# Antibody mutations against a YqcC family protein

The target is a YqcC family protein from Aliiglaciecola.

Target sequence: MTISRTEILNRLSNLEVVMRREKLWAAQAPSQDALKSELPFAFDTLSIEQWLQFVFIPKMTELINRGLALPNSMVILPAVQNSLREEDYPLVYKAINEIDLLFNAGNPKS

Starting antibody Fv, with each chain numbered sequentially: VH: EVQLVESGGGLVQPGGSLRLSCAASGFTFFYKYDSWVRQAPGKGLEWVSLIVGSSRTNYADSVKGRFIISRDNSKNTLYLQMNSLRAEDTAVYYCARYEDFSLEPVWGQGTTVTVSS VL: DIQLTQSPSFLSASVGDRVTITCRASQGISPLLAWYQQKPGKAPKLLIYGISYLQSGVPSRFSGSGSGTEFKLTISSLQPEDFATYYCQQLSKSPSLTFGQGTRLEIK

Here is the predicted structure of the unmutated complex.
């Protein structure tokens, strides 16, 4: 299955919109050292919202714009659940779930 | 389809050495976190070693100084060099991988190492 | 490093029972918490990843929950094939993978 690159860009754009609306979009970037974390989701140096804004969105956008290979799978929603409550951030939850589902085409998780 | 396949297990005498391999296939990019996990007969799962990013490694205390993890990205293969083997190193050895952007780990099927005089 | 302690270490239960196994971390929060099932003579089988997400092919009677330092695996109605040893596993910031000591679930 080929994932639509245009649809991914639309979902990333929506993620930024809902992060701004729900007040998770920061004005200042983390340090370069924090951004260079080698651990999954940079969980040692970044909050999940920092990781989304400064690592995930930029990297996915770069992959798409340069025509590079995309991830085989996407499982981000659990990392969001670990840090952010759905009742406080319903739009971000929805946006992340839709991105995860897009990469898990034909086999959605409930 | 992503897959990890371990090989290189066998019977070795105490004090001997063995090199395990974990061949990866179906991964297109973004493998930052690879590890070895073992299970001795009748015992629980025990983490052994990991390699993160380009070269950062860590080891369980029980193997530190004796085992060396490495990765050859051109061959898409993870290695575990096991030196100064002891009877307590007898186990099934598994490799495991986390890709970027996913909390779903991928596991191999295991290779058996037996250390016996 | 983070220690994972499972409770109970041993559990005897009947088919149809609701079973809960608890995994406590000594510190830290990690989104990379998983649950494994292992039957004698078989390789471990991933049940749940990311705290609460079922691996493909795992029955819906299995569920995971938790946050902070306490996490639970629940089997809503125990089946004969569920008698096994269960492990939790978490990625720590050290970094290291950490396993609980296991919970053996046996038929009553």
């Amino acid at each position: 299955m080929t994932i639509s690159r245009t649809e991914i860009l639309n979902r990333l754009s929506n993620l930024e919109v809902v992060m701004r609306r729900e007040k998770l979009w920061a004005a200042q970037a983390p340090s370069q050292d924090a951004l260079k974390s080698e651990l999954p989701f940079a969980f040692d140096t970044l909050s999940i919202e920092q990781w989304l804004q400064f690592v995930f969105i930029p990297k996915m956008t770069e992959l798409i714009n340069r025509g590079l290979a995309l991830p085989n799978s996407m499982v981000i929603l659990p990392a969001v659940q670990n840090s952010l409550r759905e009742e406080d951030y319903p739009l971000v939850y929805k946006a992340i779930n839709e991105i995860d589902l897009l990469f898990n085409a034909g086999n959605p998780k409930s | 389809e992503v897959q990890l396949v371990e090989s290189g297990g066998g019977l070795v005498q105490p004090g001997g050495s063995l090199r395990l391999s974990c061949a990866a296939s179906g991964f297109t990019f973004f493998y930052k976190y690879d590890s070895w996990v073992r299970q001795a007969p009748g015992k629980g799962l025990e983490w052994v070693s990991l390699i993160v990013g380009s070269s950062r490694t860590n080891y369980a205390d029980s193997v530190k100084g004796r085992f060396i993890i490495s990765r050859d990205n051109s061959k898409n293969t993870l290695y575990l060099q096991m030196n100064s083997l002891r009877a307590e190193d007898t186990a099934v050895y598994y490799c495991a991988r986390y890709e970027d952007f996913s909390l779903e780990p991928v596991w191999g099927q295991g290779t058996t190492v037996t250390v016996s005089s | 490093d983070i220690q994972l302690t499972q409770s109970p270490s041993f559990l005897s239960a009947s088919v149809g029972d609701r079973v809960t196994i608890t995994c406590r971390a000594s510190q830290g929060i990690s989104p990379l918490l998983a649950w494994y099932q292992q039957k004698p003579g078989k390789a471990p089988k991933l049940l749940i990843y990311g705290i609460s997400y079922l691996q493909s092919g795992v029955p819906s009677r299995f569920s995971g929950s938790g946050s902070g330092t306490e996490f639970k695996l629940t089997i809503s109605s125990l089946q004969p094939e569920d008698f096994a040893t269960y492990y939790c596993q978490q990625l720590s910031k050290s970094p290291s993978l950490t396993f609980g000591q296991g919970t053996r679930l046996e038929i009553k």

All structures and binding outcomes here are computational predictions, and none has been measured.

## Candidate 1: light I29F

Light I29F, in CDR-L1, is expected to make little difference. The isoleucine has no stable contact with the target, whereas phenylalanine reaches target N82. However, light P31 loses its own contact with N82, so the ring may simply trade one contact for another. The parent sequence stays as it is.

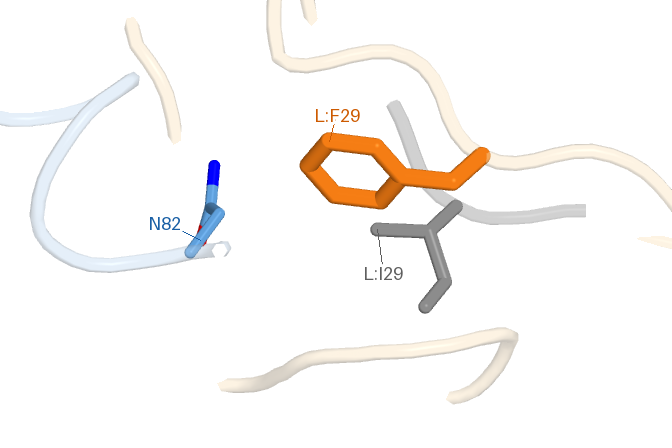
Light I29F near target N82, with the old side chain in gray, the new one in orange and target residues in blue. Throughout, dashed lines are the polar contacts of just the one model drawn; some don't hold up in repeat predictions, and the text doesn't count them.

## Candidate 2: heavy F27Y

For heavy F27Y, in CDR-H1, the predicted effect is neutral. Phenylalanine grazes target N72, while tyrosine rests against target A69 without its hydroxyl finding a hydrogen bond to the target. Even a new salt bridge elsewhere, from heavy E104 to target K109, brings no clear advantage. The mutation is not kept.

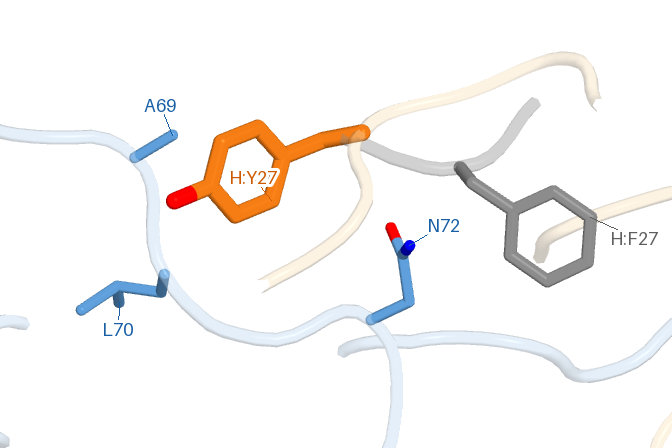
Heavy F27Y with target A69, L70 and N72.

## Candidate 3: heavy E104R and light L32F

Together, heavy E104R and light L32F are expected to help. In CDR-L1, light L32 contacts target P40 and F43, whereas phenylalanine meets target F41, F43 and V75. A broad ring plausibly suits this aromatic, hydrophobic patch. The charge reversal in CDR-H3 only swaps a faint contact with target V75 for one with S73.

Elsewhere, heavy S54 and E99 gain hydrogen bonds to target E38 and S73, while heavy L103 loses its backbone hydrogen bond to target V75. Neither mutation can be credited alone, and both enter the parent sequence.

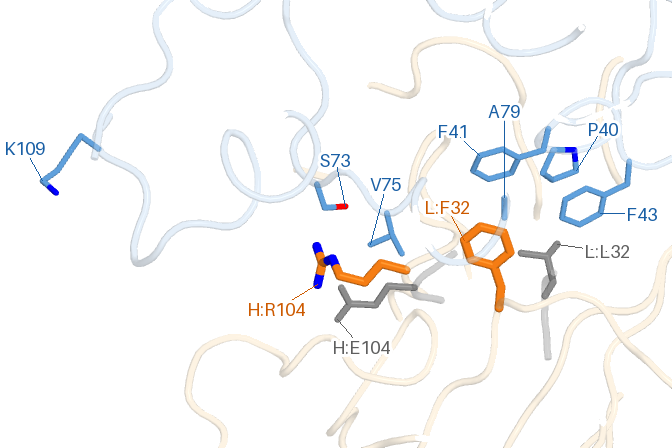
Light L32F and heavy E104R with target P40, F41, F43, S73 and V75.

## Candidate 4: heavy L103Y and light Y53D

The predicted effect of heavy L103Y with light Y53D is strongly negative. In CDR-H3, heavy L103 touches target P40, F41 and F43, but tyrosine retains only F41. In CDR-L2, light Y53 lies against target V75, P78 and N104 and hydrogen-bonds to target D100. Aspartate keeps just a trace of contact with V75.

A short, charged side chain is probably a poor substitute for a ring over this largely nonpolar surface, although either mutation could drive the loss. Both are discarded.

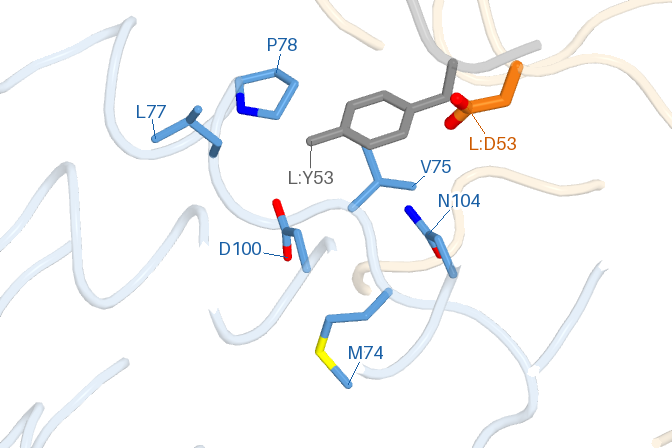
Light Y53D with target V75, P78, D100 and N104.

## Candidate 5: heavy L103P and light P95A

Heavy L103P paired with light P95A has a positive predicted effect. Where leucine meets target P40, F41 and F43, proline sits against F41, V75 and P78. Its compact ring may fit this hydrophobic surface while restraining CDR-H3. In CDR-L3, alanine preserves the contact that light P95 makes with target L39.

Heavy Y98 and light F32 also pick up target P40, and heavy Y33 reaches L39. The gain belongs to the pair, which joins the parent sequence.

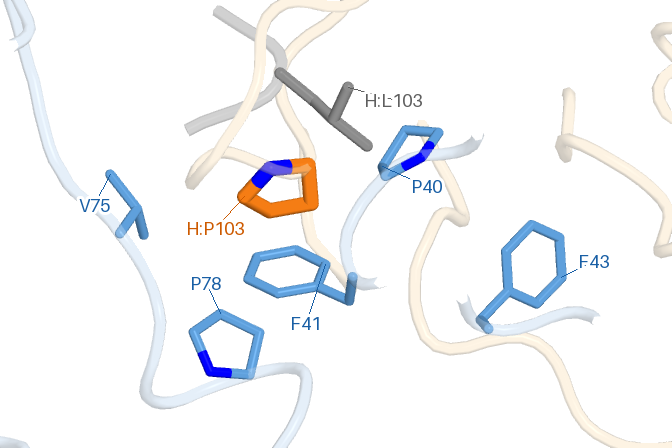
Heavy L103P with target P40, F41, F43, V75 and P78.

## Candidate 6: heavy D100E

Heavy D100E is expected to neither help nor hurt. The CDR-H3 aspartate has no lasting target contact. Glutamate, one carbon longer, brushes target P40, F41 and K59 but forms no salt bridge with the lysine. Meanwhile, heavy Y33 and light A95 lose target L39. The parent sequence keeps aspartate.

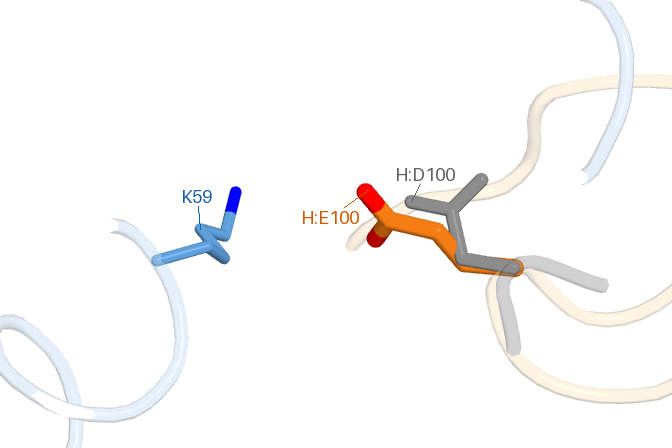
Heavy D100E near target K59.

## Candidate 7: heavy Y33A

With heavy Y33A, predicted binding is essentially unchanged. This CDR-H1 tyrosine leans on target L39, while alanine only skims P40. Heavy S54 gains a hydrogen bond to target E38, which may offset some lost packing. The ring appears dispensable, but removing it offers no benefit, so it stays.

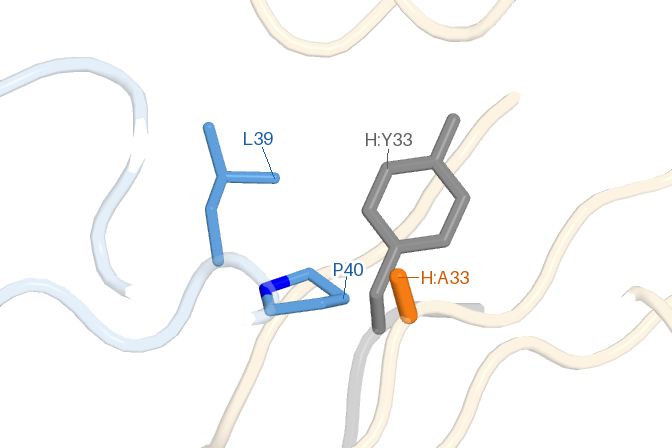
Heavy Y33A with target L39 and P40.

## Candidate 8: heavy Y31K and heavy K32Y

Exchanging two CDR-H1 neighbors through heavy Y31K and K32Y is expected to hurt. Heavy Y31 lies against target E38, whereas lysine there hydrogen-bonds to the backbone of target S37. Heavy K32 lightly touches E38, and its tyrosine replacement makes no consistent contact.

The loop keeps its composition, yet neither position now engages E38, suggesting that placement matters. The swap is dropped.

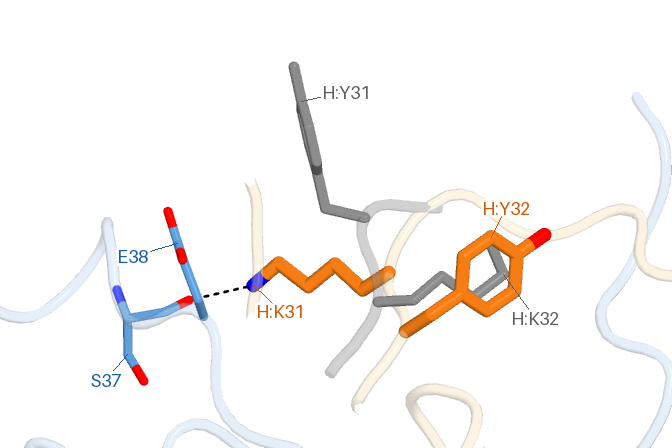
Heavy Y31K and K32Y with target S37 and E38.

## Candidate 9: heavy F101W and light F32P

The combination of heavy F101W and light F32P has a negative predicted effect. Heavy F101, in CDR-H3, occupies a hydrophobic pocket of target W51, F56, M60, P71 and M74, and its backbone hydrogen-bonds to that of target V75. Tryptophan keeps all of this and adds target K59.

Light F32 covers target P40, F41 and F43, but proline reaches only F43. That lost coverage is the more visible explanation, though tryptophan could also crowd the pocket. Both phenylalanines stay.

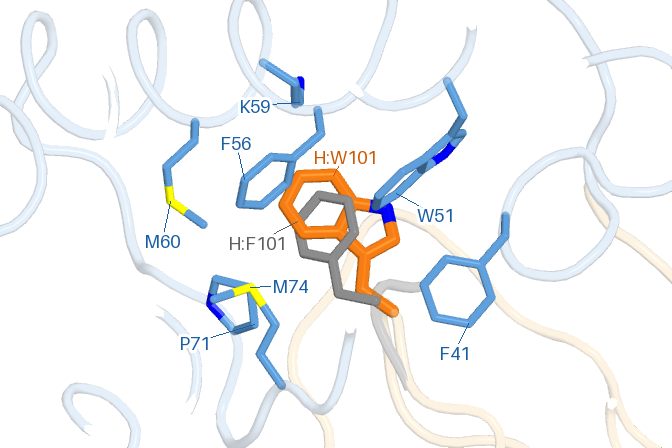
Heavy F101W with target W51, F56, K59, M60, P71 and M74.

## Candidate 10: light S96T

Light S96T, in CDR-L3, is expected to help. Neither serine nor threonine makes a stable target contact. Elsewhere, the heavy G53 backbone gains a hydrogen bond to target E38 and heavy E99 gains one to target S73, while heavy R56 loses a salt bridge to target D44.

The branched side chain might adjust the loop indirectly, but the contacts do not establish a cause. Threonine enters the parent sequence.

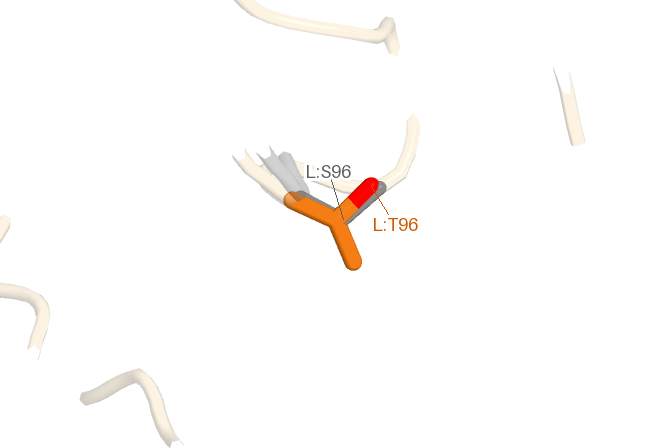
Light S96T, with no target residue close enough to be drawn.

## Candidate 11: heavy V52F and heavy G53Y

For heavy V52F with G53Y, both in CDR-H2, the predicted effect is negative. Phenylalanine touches the same target residues as valine, E38 and L39. Tyrosine loses glycine's backbone hydrogen bond to E38 and makes no stable contact in return.

Heavy S54 and R56 form new polar links to E38, but evidently these do not compensate. Two bulky rings may disturb a loop that relies on glycine's flexibility. Neither is retained.

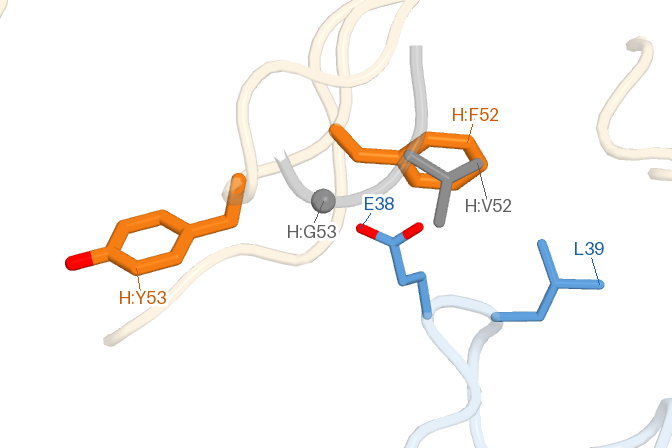
Heavy V52F and G53Y with target E38 and L39.

## Candidate 12: heavy P103W and light L91M

Heavy P103W together with light L91M is expected to hurt greatly. Tryptophan gives up proline's contacts with target F41, V75 and P78 and touches P40 instead. In CDR-L3, methionine preserves leucine's contacts with target P40 and F43.

Heavy K32 and G53 also disengage from target E38. As with tyrosine in candidate 4, a large ring at heavy 103 seems to fit poorly, though neither is tested alone. The parent sequence is unchanged.

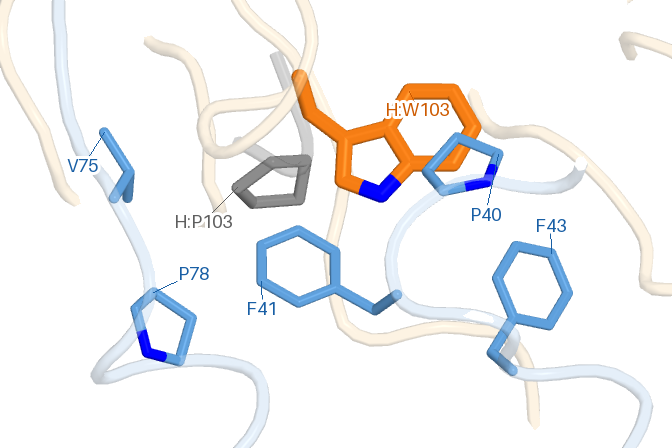
Heavy P103W with target P40, F41, F43, V75 and P78.

## Candidate 13: heavy Y98W and heavy S102I

Heavy Y98W and S102I, both in CDR-H3, are together expected to hurt. Each larger residue keeps its predecessor's partner, target P40 for heavy 98 and target V75 for heavy 102, and finds no new one. The hydrogen bonds from heavy G53 to target E38 and heavy E99 to target S73 disappear, perhaps because the added bulk shifts the fit. The pair is set aside.

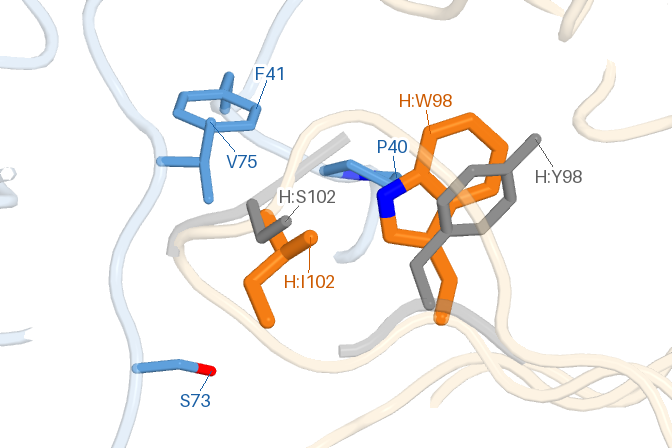
Heavy Y98W and S102I with target P40, F41, S73 and V75.

## Candidate 14: heavy T28S and light L91F

The predicted effect of heavy T28S with light L91F is negative. In CDR-H1, threonine's faint contacts with target A69, L70 and P71 give way to a faint one with N72. At light 91, phenylalanine keeps target P40 but loses F43, which leucine and methionine both reach.

A rigid ring may suit this spot less well than an aliphatic chain, although the serine could contribute. Neither mutation is carried forward.

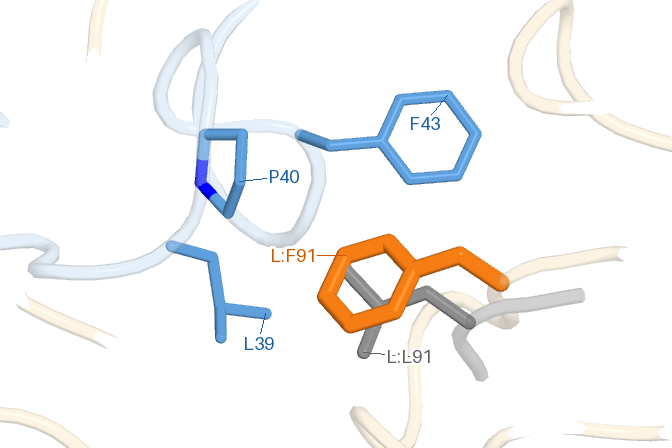
Light L91F with target L39, P40 and F43.

## Candidate 15: heavy Y33N and light F32G

Heavy Y33N combined with light F32G has a strongly negative predicted effect. Asparagine trades tyrosine's contact with target L39 for one with P40 and a hydrogen bond to the E38 backbone. Glycine loses all of light F32's contacts with target P40, F41 and F43.

Since alanine is tolerated at heavy 33, the missing light-chain ring is the likelier cause, though asparagine may carry its own cost. Both mutations are discarded.

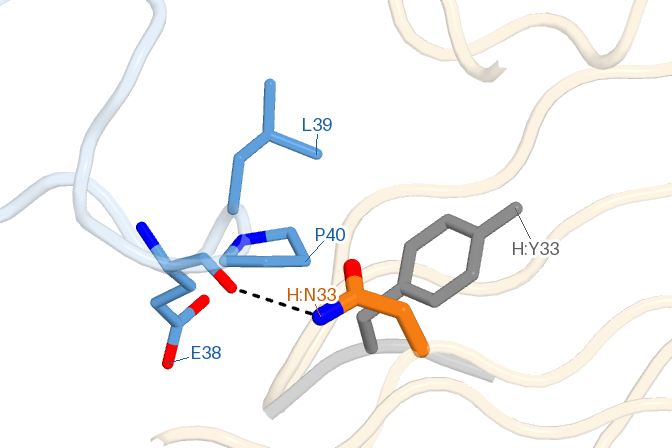
Heavy Y33N with target E38, L39 and P40.

## The final design

The best design is candidate 10, carrying heavy L103P and E104R with light L32F, P95A and S96T. It is predicted to bind far better than the starting antibody, and its interface is modelled with confidence.

Final sequence: VH: EVQLVESGGGLVQPGGSLRLSCAASGFTFFYKYDSWVRQAPGKGLEWVSLIVGSSRTNYADSVKGRFIISRDNSKNTLYLQMNSLRAEDTAVYYCARYEDFSPRPVWGQGTTVTVSS VL: DIQLTQSPSFLSASVGDRVTITCRASQGISPFLAWYQQKPGKAPKLLIYGISYLQSGVPSRFSGSGSGTEFKLTISSLQPEDFATYYCQQLSKSATLTFGQGTRLEIK

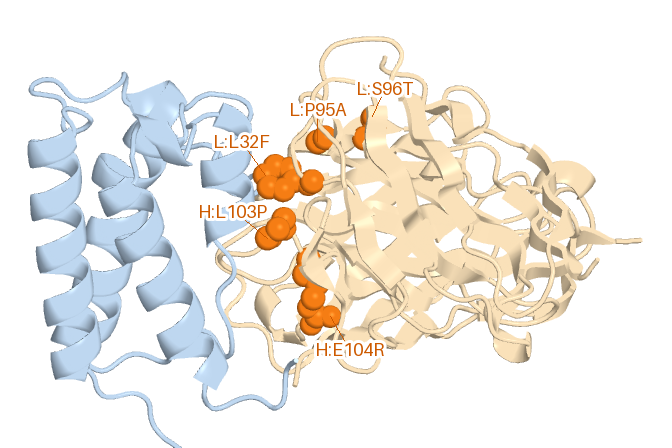
The final complex, with the target in pale blue, the antibody in pale orange and side chains that differ from the start as orange spheres.

## What the predictions favor

The predictions favor covering two hydrophobic regions of the target. The pocket of W51, F56, M60, P71 and M74 takes an aromatic side chain, heavy F101, braced by a backbone hydrogen bond to target V75. The surface of P40, F41, F43, V75 and P78 suits rings at light 32 and 53, a compact proline at heavy 103 and an aliphatic chain at light 91.

Around these regions, the favored design keeps heavy Y31, K32, V52 and G53 against target E38 and L39, and a hydrogen bond from heavy E99 to target S73. Threonine is preferred to serine at light 96, apparently for indirect reasons.

The changes to avoid, all inferred from paired mutations, are shrinking light 32, putting aspartate at light 53, and adding bulk at heavy 52, 53, 98, 102 or 103 or at light 91. Larger side chains appear worthwhile only where they cover more of the target without displacing existing contacts.